# Design review: a nanobody against a Paenibacillaceae carrier domain

The starting design was a 120-residue nanobody (VHH) that could not be placed on its target with any confidence. That target was a carrier domain-containing protein from Paenibacillaceae, of which the sequence here may be a single domain.

Target sequence: MKMEKIQELKQFIVQVCTEKMNMDAPGEIDETAAVEAAYNLDSISMFELIVNLEEKYGLKVPDADIEKIGKMNVAELCAYLTGQTVGHE

Starting nanobody: QWQLVESGGGLVQAGGSLRLSCTASGFPVSIGVMGWYRQTAGNEREWVALIASSGRTIYADSVKGRFTISRDNAKNTVYLQMNSLKPEDTAVYYCTAYARPGGGRYQTYWGQGTPVTVSS

Predicted starting complex, target first:
């Protein structure tokens, strides 16, 4: 269950990076690293990813959390996204 | 050969308003994230306002409710309307874009900066 949700998140991040940002798809990432480092994102491309995550998971990321999300690893981000859902799943 | 050309900076008294403009050439402003950063002496650039391809906007807490970012796709221009200006808003304001000119990789691009001074 947790592993399936993390895998789904990783696949979506790759899709956004490749389709919306035209980046090379990474191979195996370091899952202990911050997402922005693992996927080679800067602050602006991270914001584009966050907007796509909001749409996919049916939530709004509070402005205070925008800078923090890129510092989470994929497991932490997955827990954040699934714990922050506001009535839409 | 894309460019970001900023305008609208200057000297203004506290409580006043300015509107910054950033016109892009070589790519449309609608395909990625654009926005504004600012930099004070001795500090790193900090984000001020961003607008995503979807139209979603976000503001730094220090400017929320006072600044408004907008995009005019027909003029290929992004604006920052700055109201109720305070001396702490004094900085060099940089337009930024995340874009892929010429079919290369997406990367962050910067304008030259436009100084804003808010006198007390």

All structures and all gains and losses in binding came from computation, not experiment. Residues are numbered sequentially along each chain, not by an antibody scheme, and every mutation was in the nanobody.

## Step 1: Ser54 to Asn

Mutating Ser54 to Asn in CDR2 left computed binding about where it was. The asparagine found no lasting contact with the target, so its amide apparently had nothing to add. The starting sequence remained the working design.

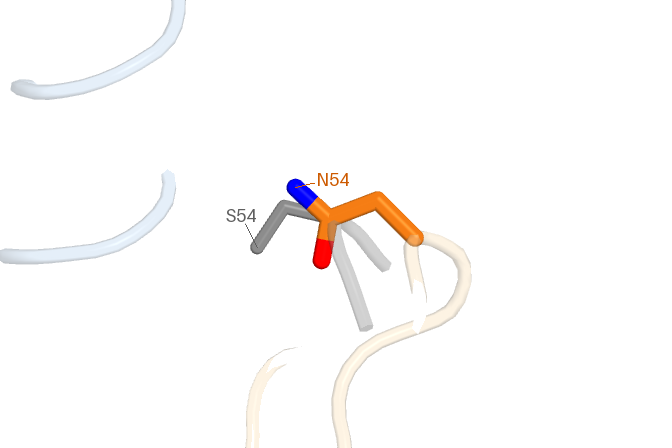
Ser54 to Asn, with the old binder laid onto the new pose, the old side chain gray and the new one orange; target residues, blue in close-ups, are too distant to appear here. Throughout, dashed lines are the polar contacts of just the one model drawn; the discussion ignores those that don't recur across predictions.

## Step 2: Ile58 to Ala

With Ile58 changed to Ala in CDR2, the nanobody was predicted to bind far better, and it became the working design. It now took up a well-defined position, with the alanine's methyl group against target Phe47. The larger, branched isoleucine may have kept CDR2 from settling against this helix, although the uncertain starting pose could not reveal a clash.

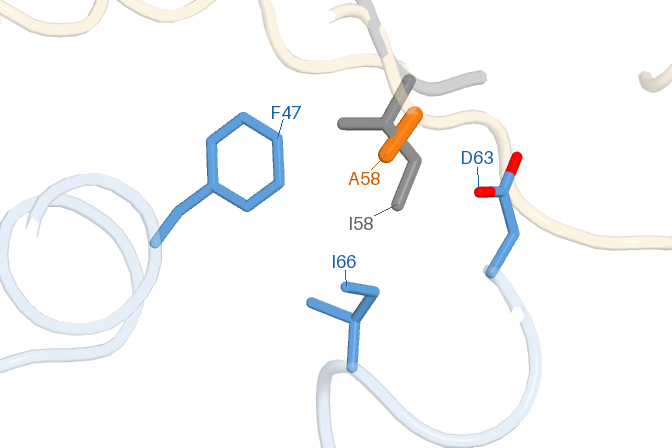
Ile58 to Ala, with target Phe47, Asp63 and Ile66.

## Step 3: Tyr106 to Lys

Tyr106 to Lys, in CDR3, made no real difference to predicted binding and was not kept. The tyrosine had rested on target Met21. Lysine preserved that contact and added a hydrogen bond to the backbone of target Lys20 and a salt bridge to target Glu48. The cost of ordering and desolvating a flexible, charged side chain may have offset them.

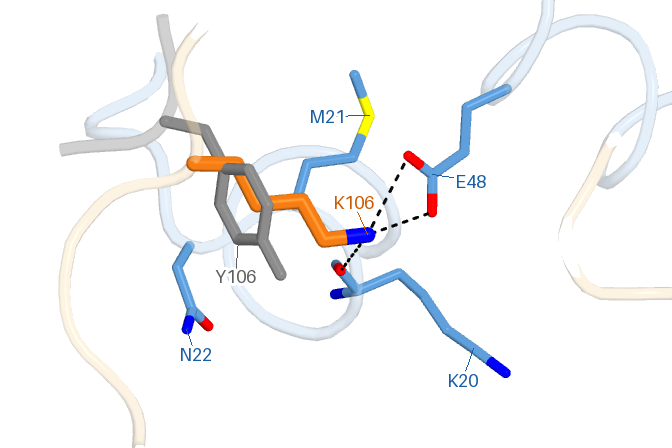
Tyr106 to Lys, with target Lys20, Met21, Asn22 and Glu48.

## Step 4: Arg56 to Lys

Computed binding went down when Arg56 in CDR2 became Lys, so arginine stayed. It had lain across target Phe47 and Val51, formed salt bridges with target Glu54 and Asp63, and hydrogen-bonded to the backbone of target Val61, despite the nearby positive charge of target Lys60. Lysine reached only Phe47 and Glu54. Charge alone seemed insufficient: arginine's broad guanidinium group can serve several separated partners more easily than a single amine can.

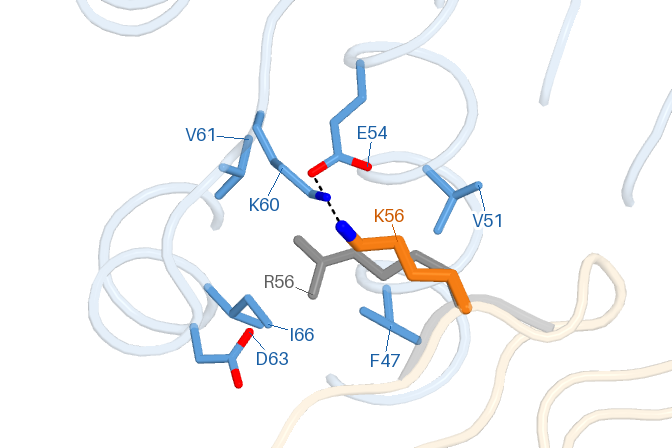
Arg56 to Lys, with target residues including Phe47, Glu54, Val61 and Asp63.

## Step 5: Thr108 to Tyr

The variant with Thr108 changed to Tyr in CDR3 was predicted to bind far more weakly and was dropped. Threonine had hydrogen-bonded to target Asp42 and sat against target Ile44. Tyrosine did both and also leaned on Asp42, so the contacts did not explain the loss. The site may have accommodated a large ring poorly.

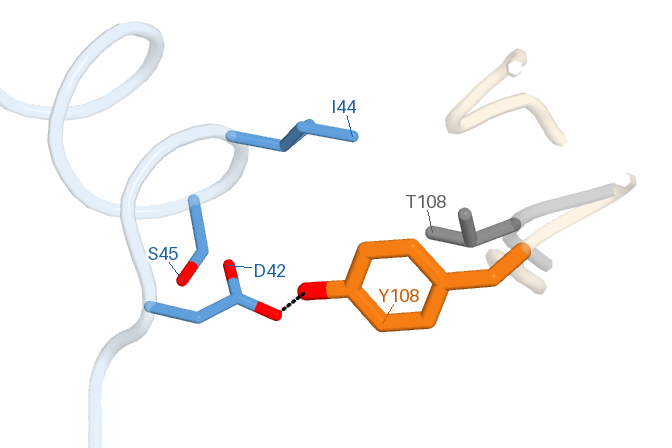
Thr108 to Tyr, with the old binder laid onto the new pose beside target Asp42, Ile44 and Ser45.

## Step 6: Thr96 to Phe

Mutating Thr96 to Phe, at the base of CDR3, sent computed binding sharply down, and threonine was retained. It had been in contact with target Ile44, whereas the phenylalanine variant could no longer be placed reliably. A plausible reading was that the ring took up space that Ile44 needed.

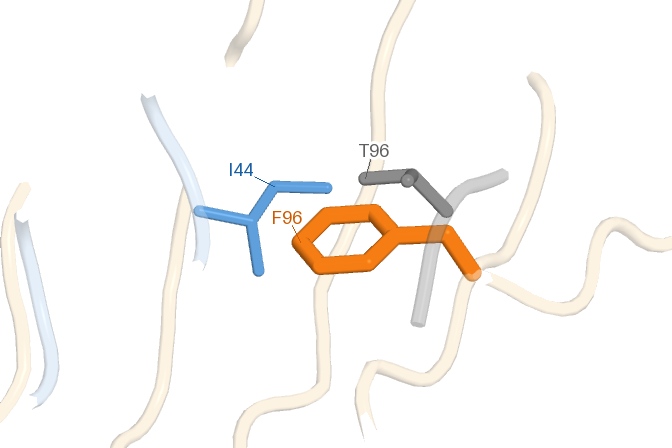
Thr96 to Phe, with target Ile44.

## Step 7: Ile51 to Val

Predicted binding was essentially unchanged by Ile51 to Val in CDR2. Both side chains only grazed target Phe47, which probably explained why removing a carbon mattered so little. The working design kept isoleucine.

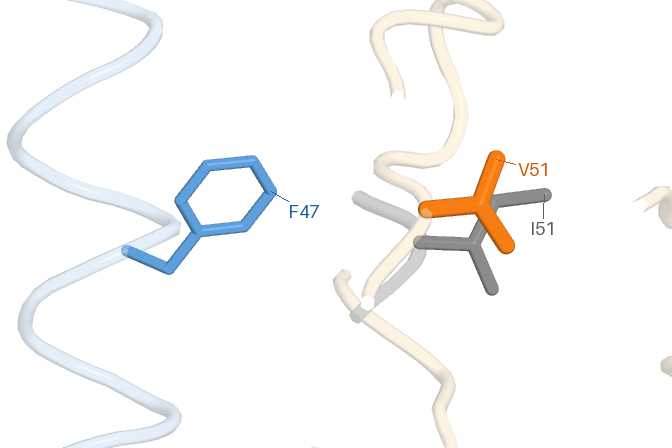
Ile51 to Val, with target Phe47.

## Step 8: Arg56 to Tyr and Arg100 to Lys

Arg56 to Tyr in CDR2, combined with Arg100 to Lys in CDR3, gave a design predicted to bind far worse, and neither was kept. The pose became uncertain. Arg100 had only brushed target Asn22, while Arg56 had held salt bridges to target Glu54 and Asp63 that a neutral tyrosine cannot form. Position 56 was therefore the likelier cause, though the two were not separated.

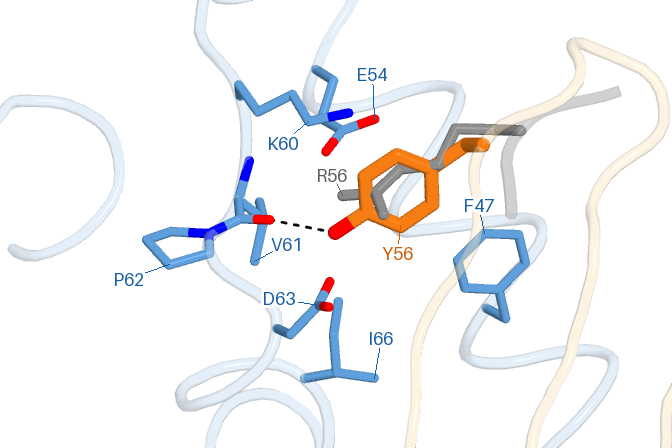
Arg56 to Tyr, with target residues including Phe47, Glu54, Lys60 and Asp63.

## Step 9: Ala52 to Ser and Arg105 to Pro

Computed binding went up with Ala52 to Ser in CDR2 and Arg105 to Pro in CDR3, and both entered the working design. Alanine had rested on target Val51, while serine only skimmed it and target Phe47. Arg105 had made glancing contact with target Met23 and Asp24, while proline settled against Met23.

Next to the proline, nanobody Tyr106 gained a backbone-to-backbone hydrogen bond with target Met21. Proline restricts the backbone and may have shaped the loop for this pairing, but neither mutation was tried alone.

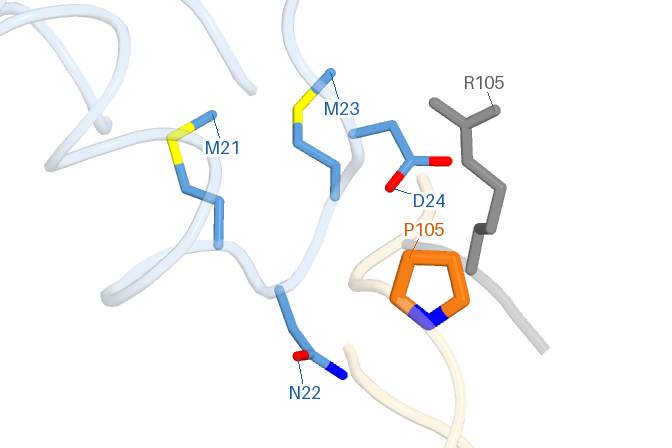
Arg105 to Pro, with target Met21, Asn22, Met23 and Asp24.

## Step 10: Ser54 to Asn and Tyr106 to Lys

Together, Ser54 to Asn and Tyr106 to Lys left the nanobody predicted to bind about as well as before, and both were set aside. Serine had lacked a steady partner, and asparagine only just reached target Glu55. Lysine kept the tyrosine's backbone bond and packing with target Met21, adding contact and a salt bridge with target Glu48. Once again that ion pair came without a net gain.

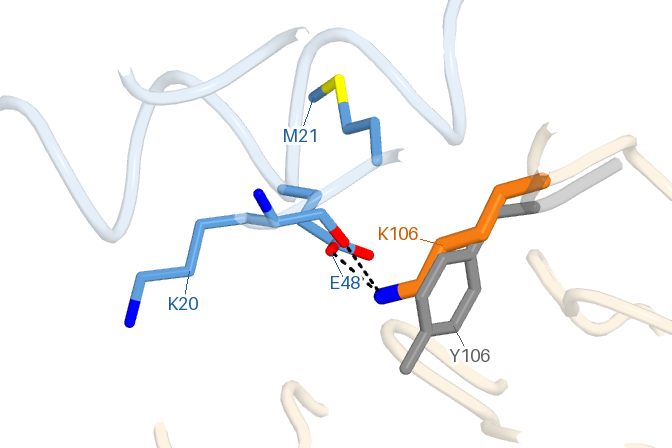
Tyr106 to Lys, with target Lys20, Met21 and Glu48.

## Step 11: Ser52 to Ala and Arg100 to Gln

Returning Ser52 to Ala while changing Arg100 to Gln produced a design predicted to bind more tightly, and both were carried forward. The contacts offered little explanation. Position 52 stayed in light contact with target Phe47 and Val51, and glutamine touched target Asn22 less closely than arginine had. Alanine may have suited its nonpolar neighbours better, or CDR3 may have benefited from shedding a charge.

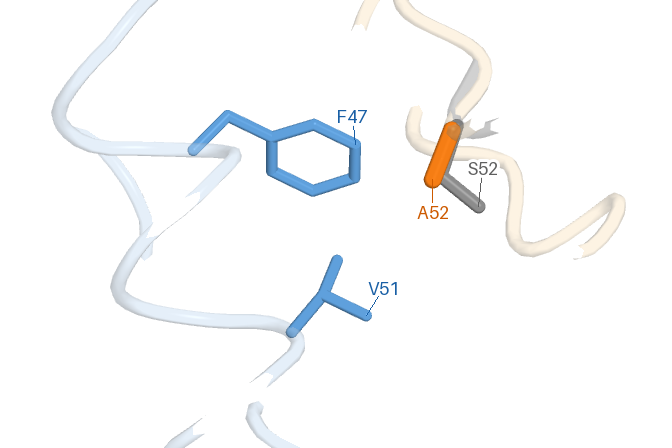
Ser52 to Ala, with target Phe47 and Val51.

## Step 12: Thr57 to Arg and Pro105 to Asn

Thr57 to Arg in CDR2 and Pro105 to Asn in CDR3 lowered computed binding and were discarded. Either residue at 57 merely brushed target Phe47 and Asp63. Proline had lightly touched target Met21, Asn22 and Met23, and asparagine reached only Asn22. Nanobody Tyr106 also lost its backbone bond to Met21, and nanobody Thr108 came away from target Ile44. This was consistent with proline organizing the loop, though Arg57 could have contributed.

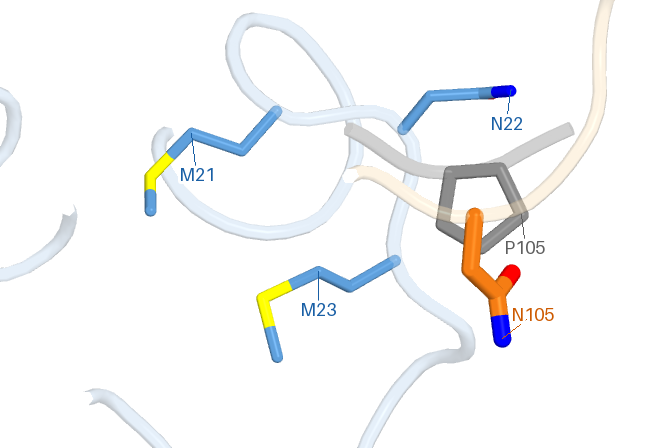
Pro105 to Asn, with target Met21, Asn22 and Met23.

## Step 13: Thr96 to Phe

On the newer working design, Thr96 to Phe was again predicted to weaken binding greatly and was not adopted. This time the ring contacted target Ile44, as threonine had, but nanobody Thr108 lost its hydrogen bond to target Asp42. Both attempts suggested that bulk at 96 disturbed the fit around Ile44.

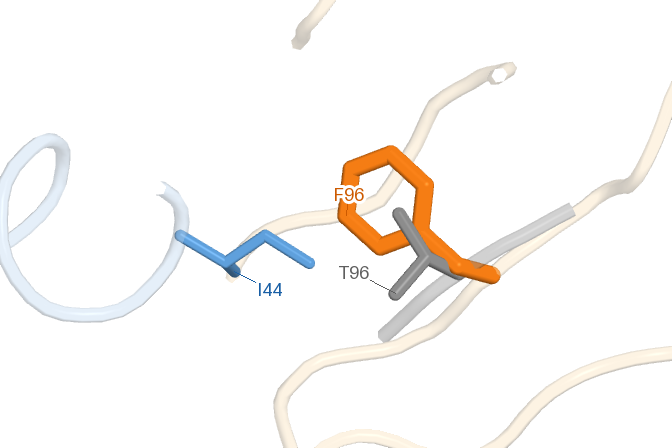
Thr96 to Phe, beside target Ile44.

## Step 14: Tyr106 to Trp

With Tyr106 mutated to Trp, the design was predicted to bind worse, so tyrosine stayed. Tryptophan still lay against target Met21 and hydrogen-bonded to its backbone, and it extended onto target Asn22. However, the backbone of nanobody Gly104 lost its hydrogen bond to Asn22. The larger ring may have gained its contact at that bond's expense.

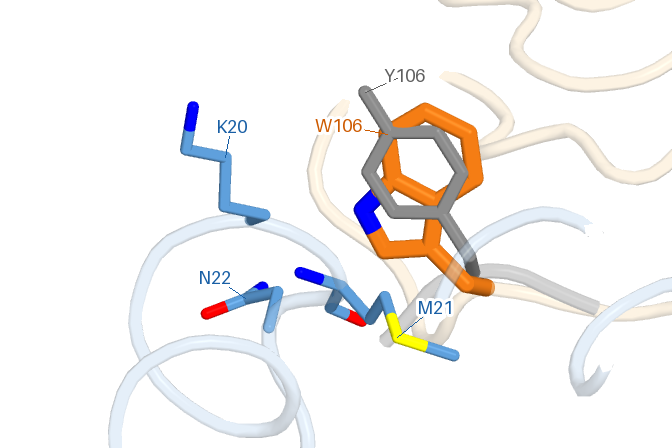
Tyr106 to Trp, with target Lys20, Met21 and Asn22.

## Step 15: Gly104 to Tyr and Pro105 to Phe

Computed binding fell after Gly104 to Tyr and Pro105 to Phe, and neither CDR3 mutation was retained. Glycine's backbone bond to target Asn22 and proline's light contacts along target Met21 to Met23 disappeared, and neither ring found a stable partner. The backbone pairing of nanobody Tyr106 with Met21 went too. The loop probably relied on the distinctive backbone geometry of glycine, proline or both.

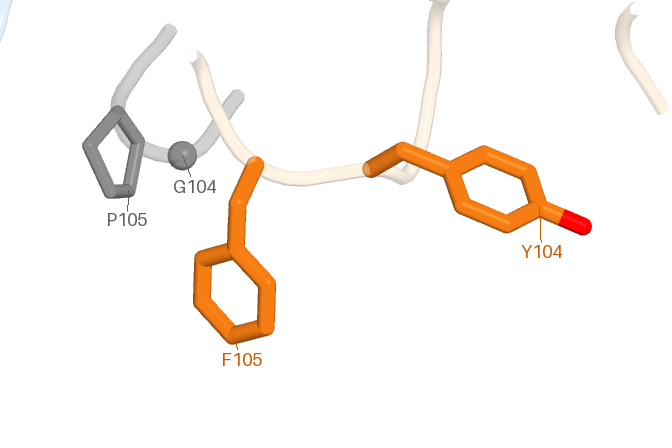
Gly104 to Tyr and Pro105 to Phe, with the old binder laid onto the new pose and no target residue near enough to draw.

## Step 16: Tyr106 to Lys

Tyr106 to Lys, made alone on this background, was predicted to tighten binding and joined the working design. Lysine kept the packing and backbone pairing with target Met21, and added a hydrogen bond to the backbone of target Lys20 and a salt bridge to target Glu48. Nanobody Tyr98 lost contact with target Ile44.

The same salt bridge had brought no predicted gain in steps 3 and 10, so it was not the whole explanation. Both earlier variants still carried Arg100, and lysine may have been more useful once that positive charge had left the loop.

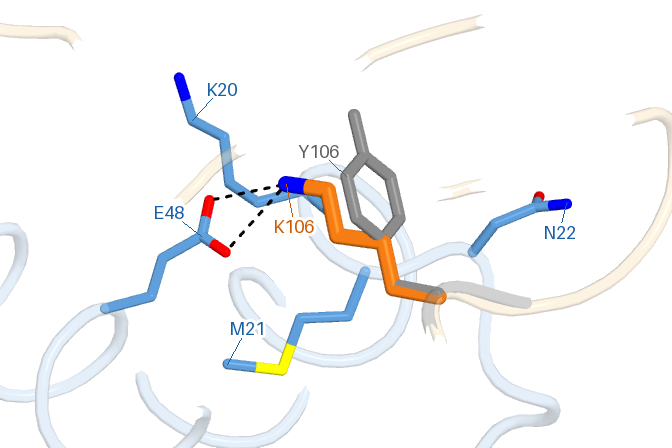
Tyr106 to Lys, beside target Lys20, Met21, Asn22 and Glu48.

## Step 17: Arg56 to Trp

Changing Arg56 to Trp caused a large drop in computed binding, and arginine was kept. The variant had no dependable pose. Tryptophan offers plenty of nonpolar surface for target Phe47 and Val51, but cannot replace arginine's salt bridges to target Glu54 and Asp63. As with lysine and tyrosine, breaking up that polar network was the likely problem.

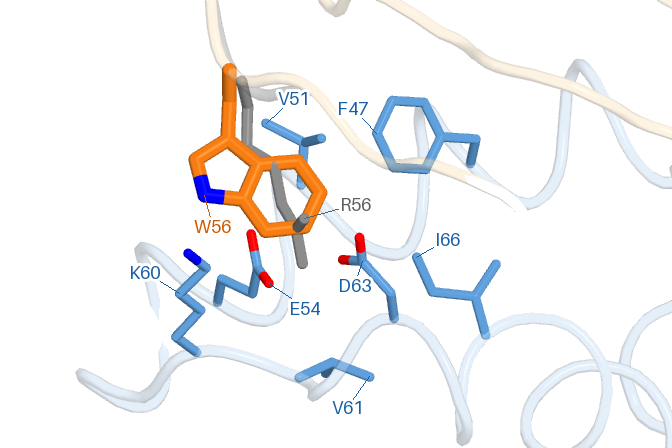
Arg56 to Trp, with the variant laid onto the earlier pose among target residues including Phe47, Val51, Glu54 and Asp63.

## Step 18: Val33 to Tyr and Gln100 to Ser

A design carrying Val33 to Tyr in CDR1 and Gln100 to Ser in CDR3 was predicted to bind much more weakly and went no further. Tyrosine met the same target residues as valine: Ile44, Phe47 and Glu48. Serine gave up glutamine's contact with target Asn22. Nanobody Arg56 also drew away from target Lys60, and nanobody Pro105 from target Met23. A large central ring may have wedged the surfaces apart, but the serine could have shared responsibility.

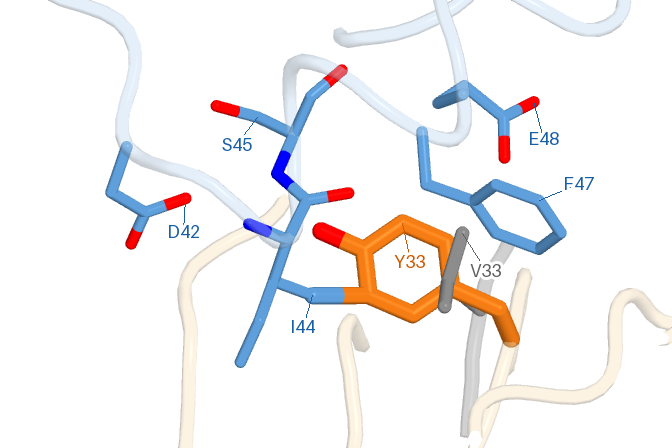
Val33 to Tyr, with target residues including Ile44, Phe47 and Glu48.

## Step 19: Ala58 to Phe and Thr108 to His

Ala58 to Phe with Thr108 to His brought computed binding far down, leaving the working design unchanged. Phenylalanine reached beyond target Phe47 to target Ile50, Val51 and Ile66. Histidine kept threonine's interactions with target Asp42 and Ile44 and pressed further against Asp42.

The whole pose shifted. Nanobody Trp47 traded target Glu67 for Phe47, nanobody Leu50 met Ile44, and nanobody Ser53 hydrogen-bonded to target Glu48, while nanobody Arg56 lost its packing against target Phe47 and Lys60. The new contacts probably reflected displacement more than a better fit, and either larger residue could have caused it.

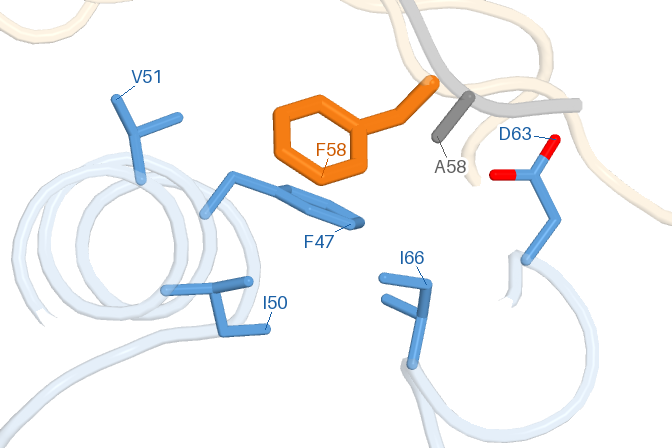
Ala58 to Phe, with target Phe47, Ile50, Val51, Asp63 and Ile66.

## The final design: Ile58 to Ala, Arg100 to Gln, Arg105 to Pro and Tyr106 to Lys

The working design from step 16 was the best overall. It had a confidently modelled interface and was predicted to bind far better than the start.

Final nanobody: QWQLVESGGGLVQAGGSLRLSCTASGFPVSIGVMGWYRQTAGNEREWVALIASSGRTAYADSVKGRFTISRDNAKNTVYLQMNSLKPEDTAVYYCTAYAQPGGGPKQTYWGQGTPVTVSS

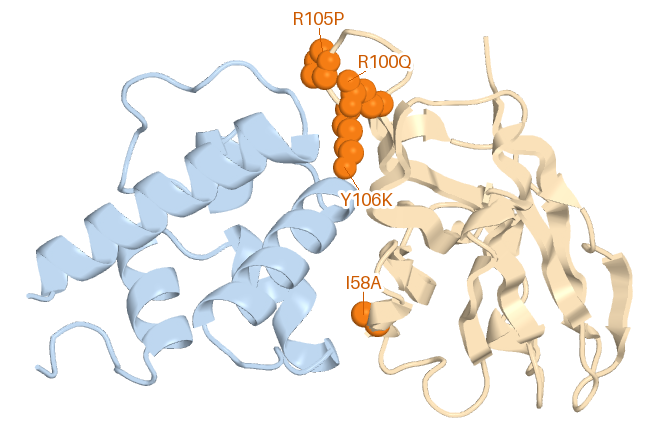
The final complex, with the target pale blue, the nanobody pale orange and the side chains that differ from the start as orange spheres.

## What the predictions favored

The predictions favored compact side chains facing target Ile44 and Phe47. Nanobody Val33, Leu50 and Ala58 met Phe47, with alanine at 58 giving the clearest single gain. Val33, Thr108 and the framework's Tyr37 and Trp110 surrounded Ile44, with Thr108 also hydrogen-bonding to target Asp42.

On one side of this nonpolar patch, they favored arginine at nanobody position 56, spanning target Glu54, Asp63 and the Val61 backbone. On the other, they favored a CDR3 that followed target Lys20 to Met23. There Gly103 and Gly104 offered backbone bonds to target Asn22, Gln100 lay against the same residue, and Pro105 rested on Met23. Nanobody Lys106 paired with the target's Met21 backbone and reached its Glu48, although its predicted benefit appeared only on the later background.

The predictions argued against replacing Arg56, even with lysine, and against aromatic bulk at nanobody positions 96 and 108 or tryptophan at 106. Rings at 33, 58, 104 and 105 also fared poorly, though only in paired mutations. Conservative changes at 51 and 54 did little. Extra contacts alone were a poor guide, since several variants gained them while their computed binding went down.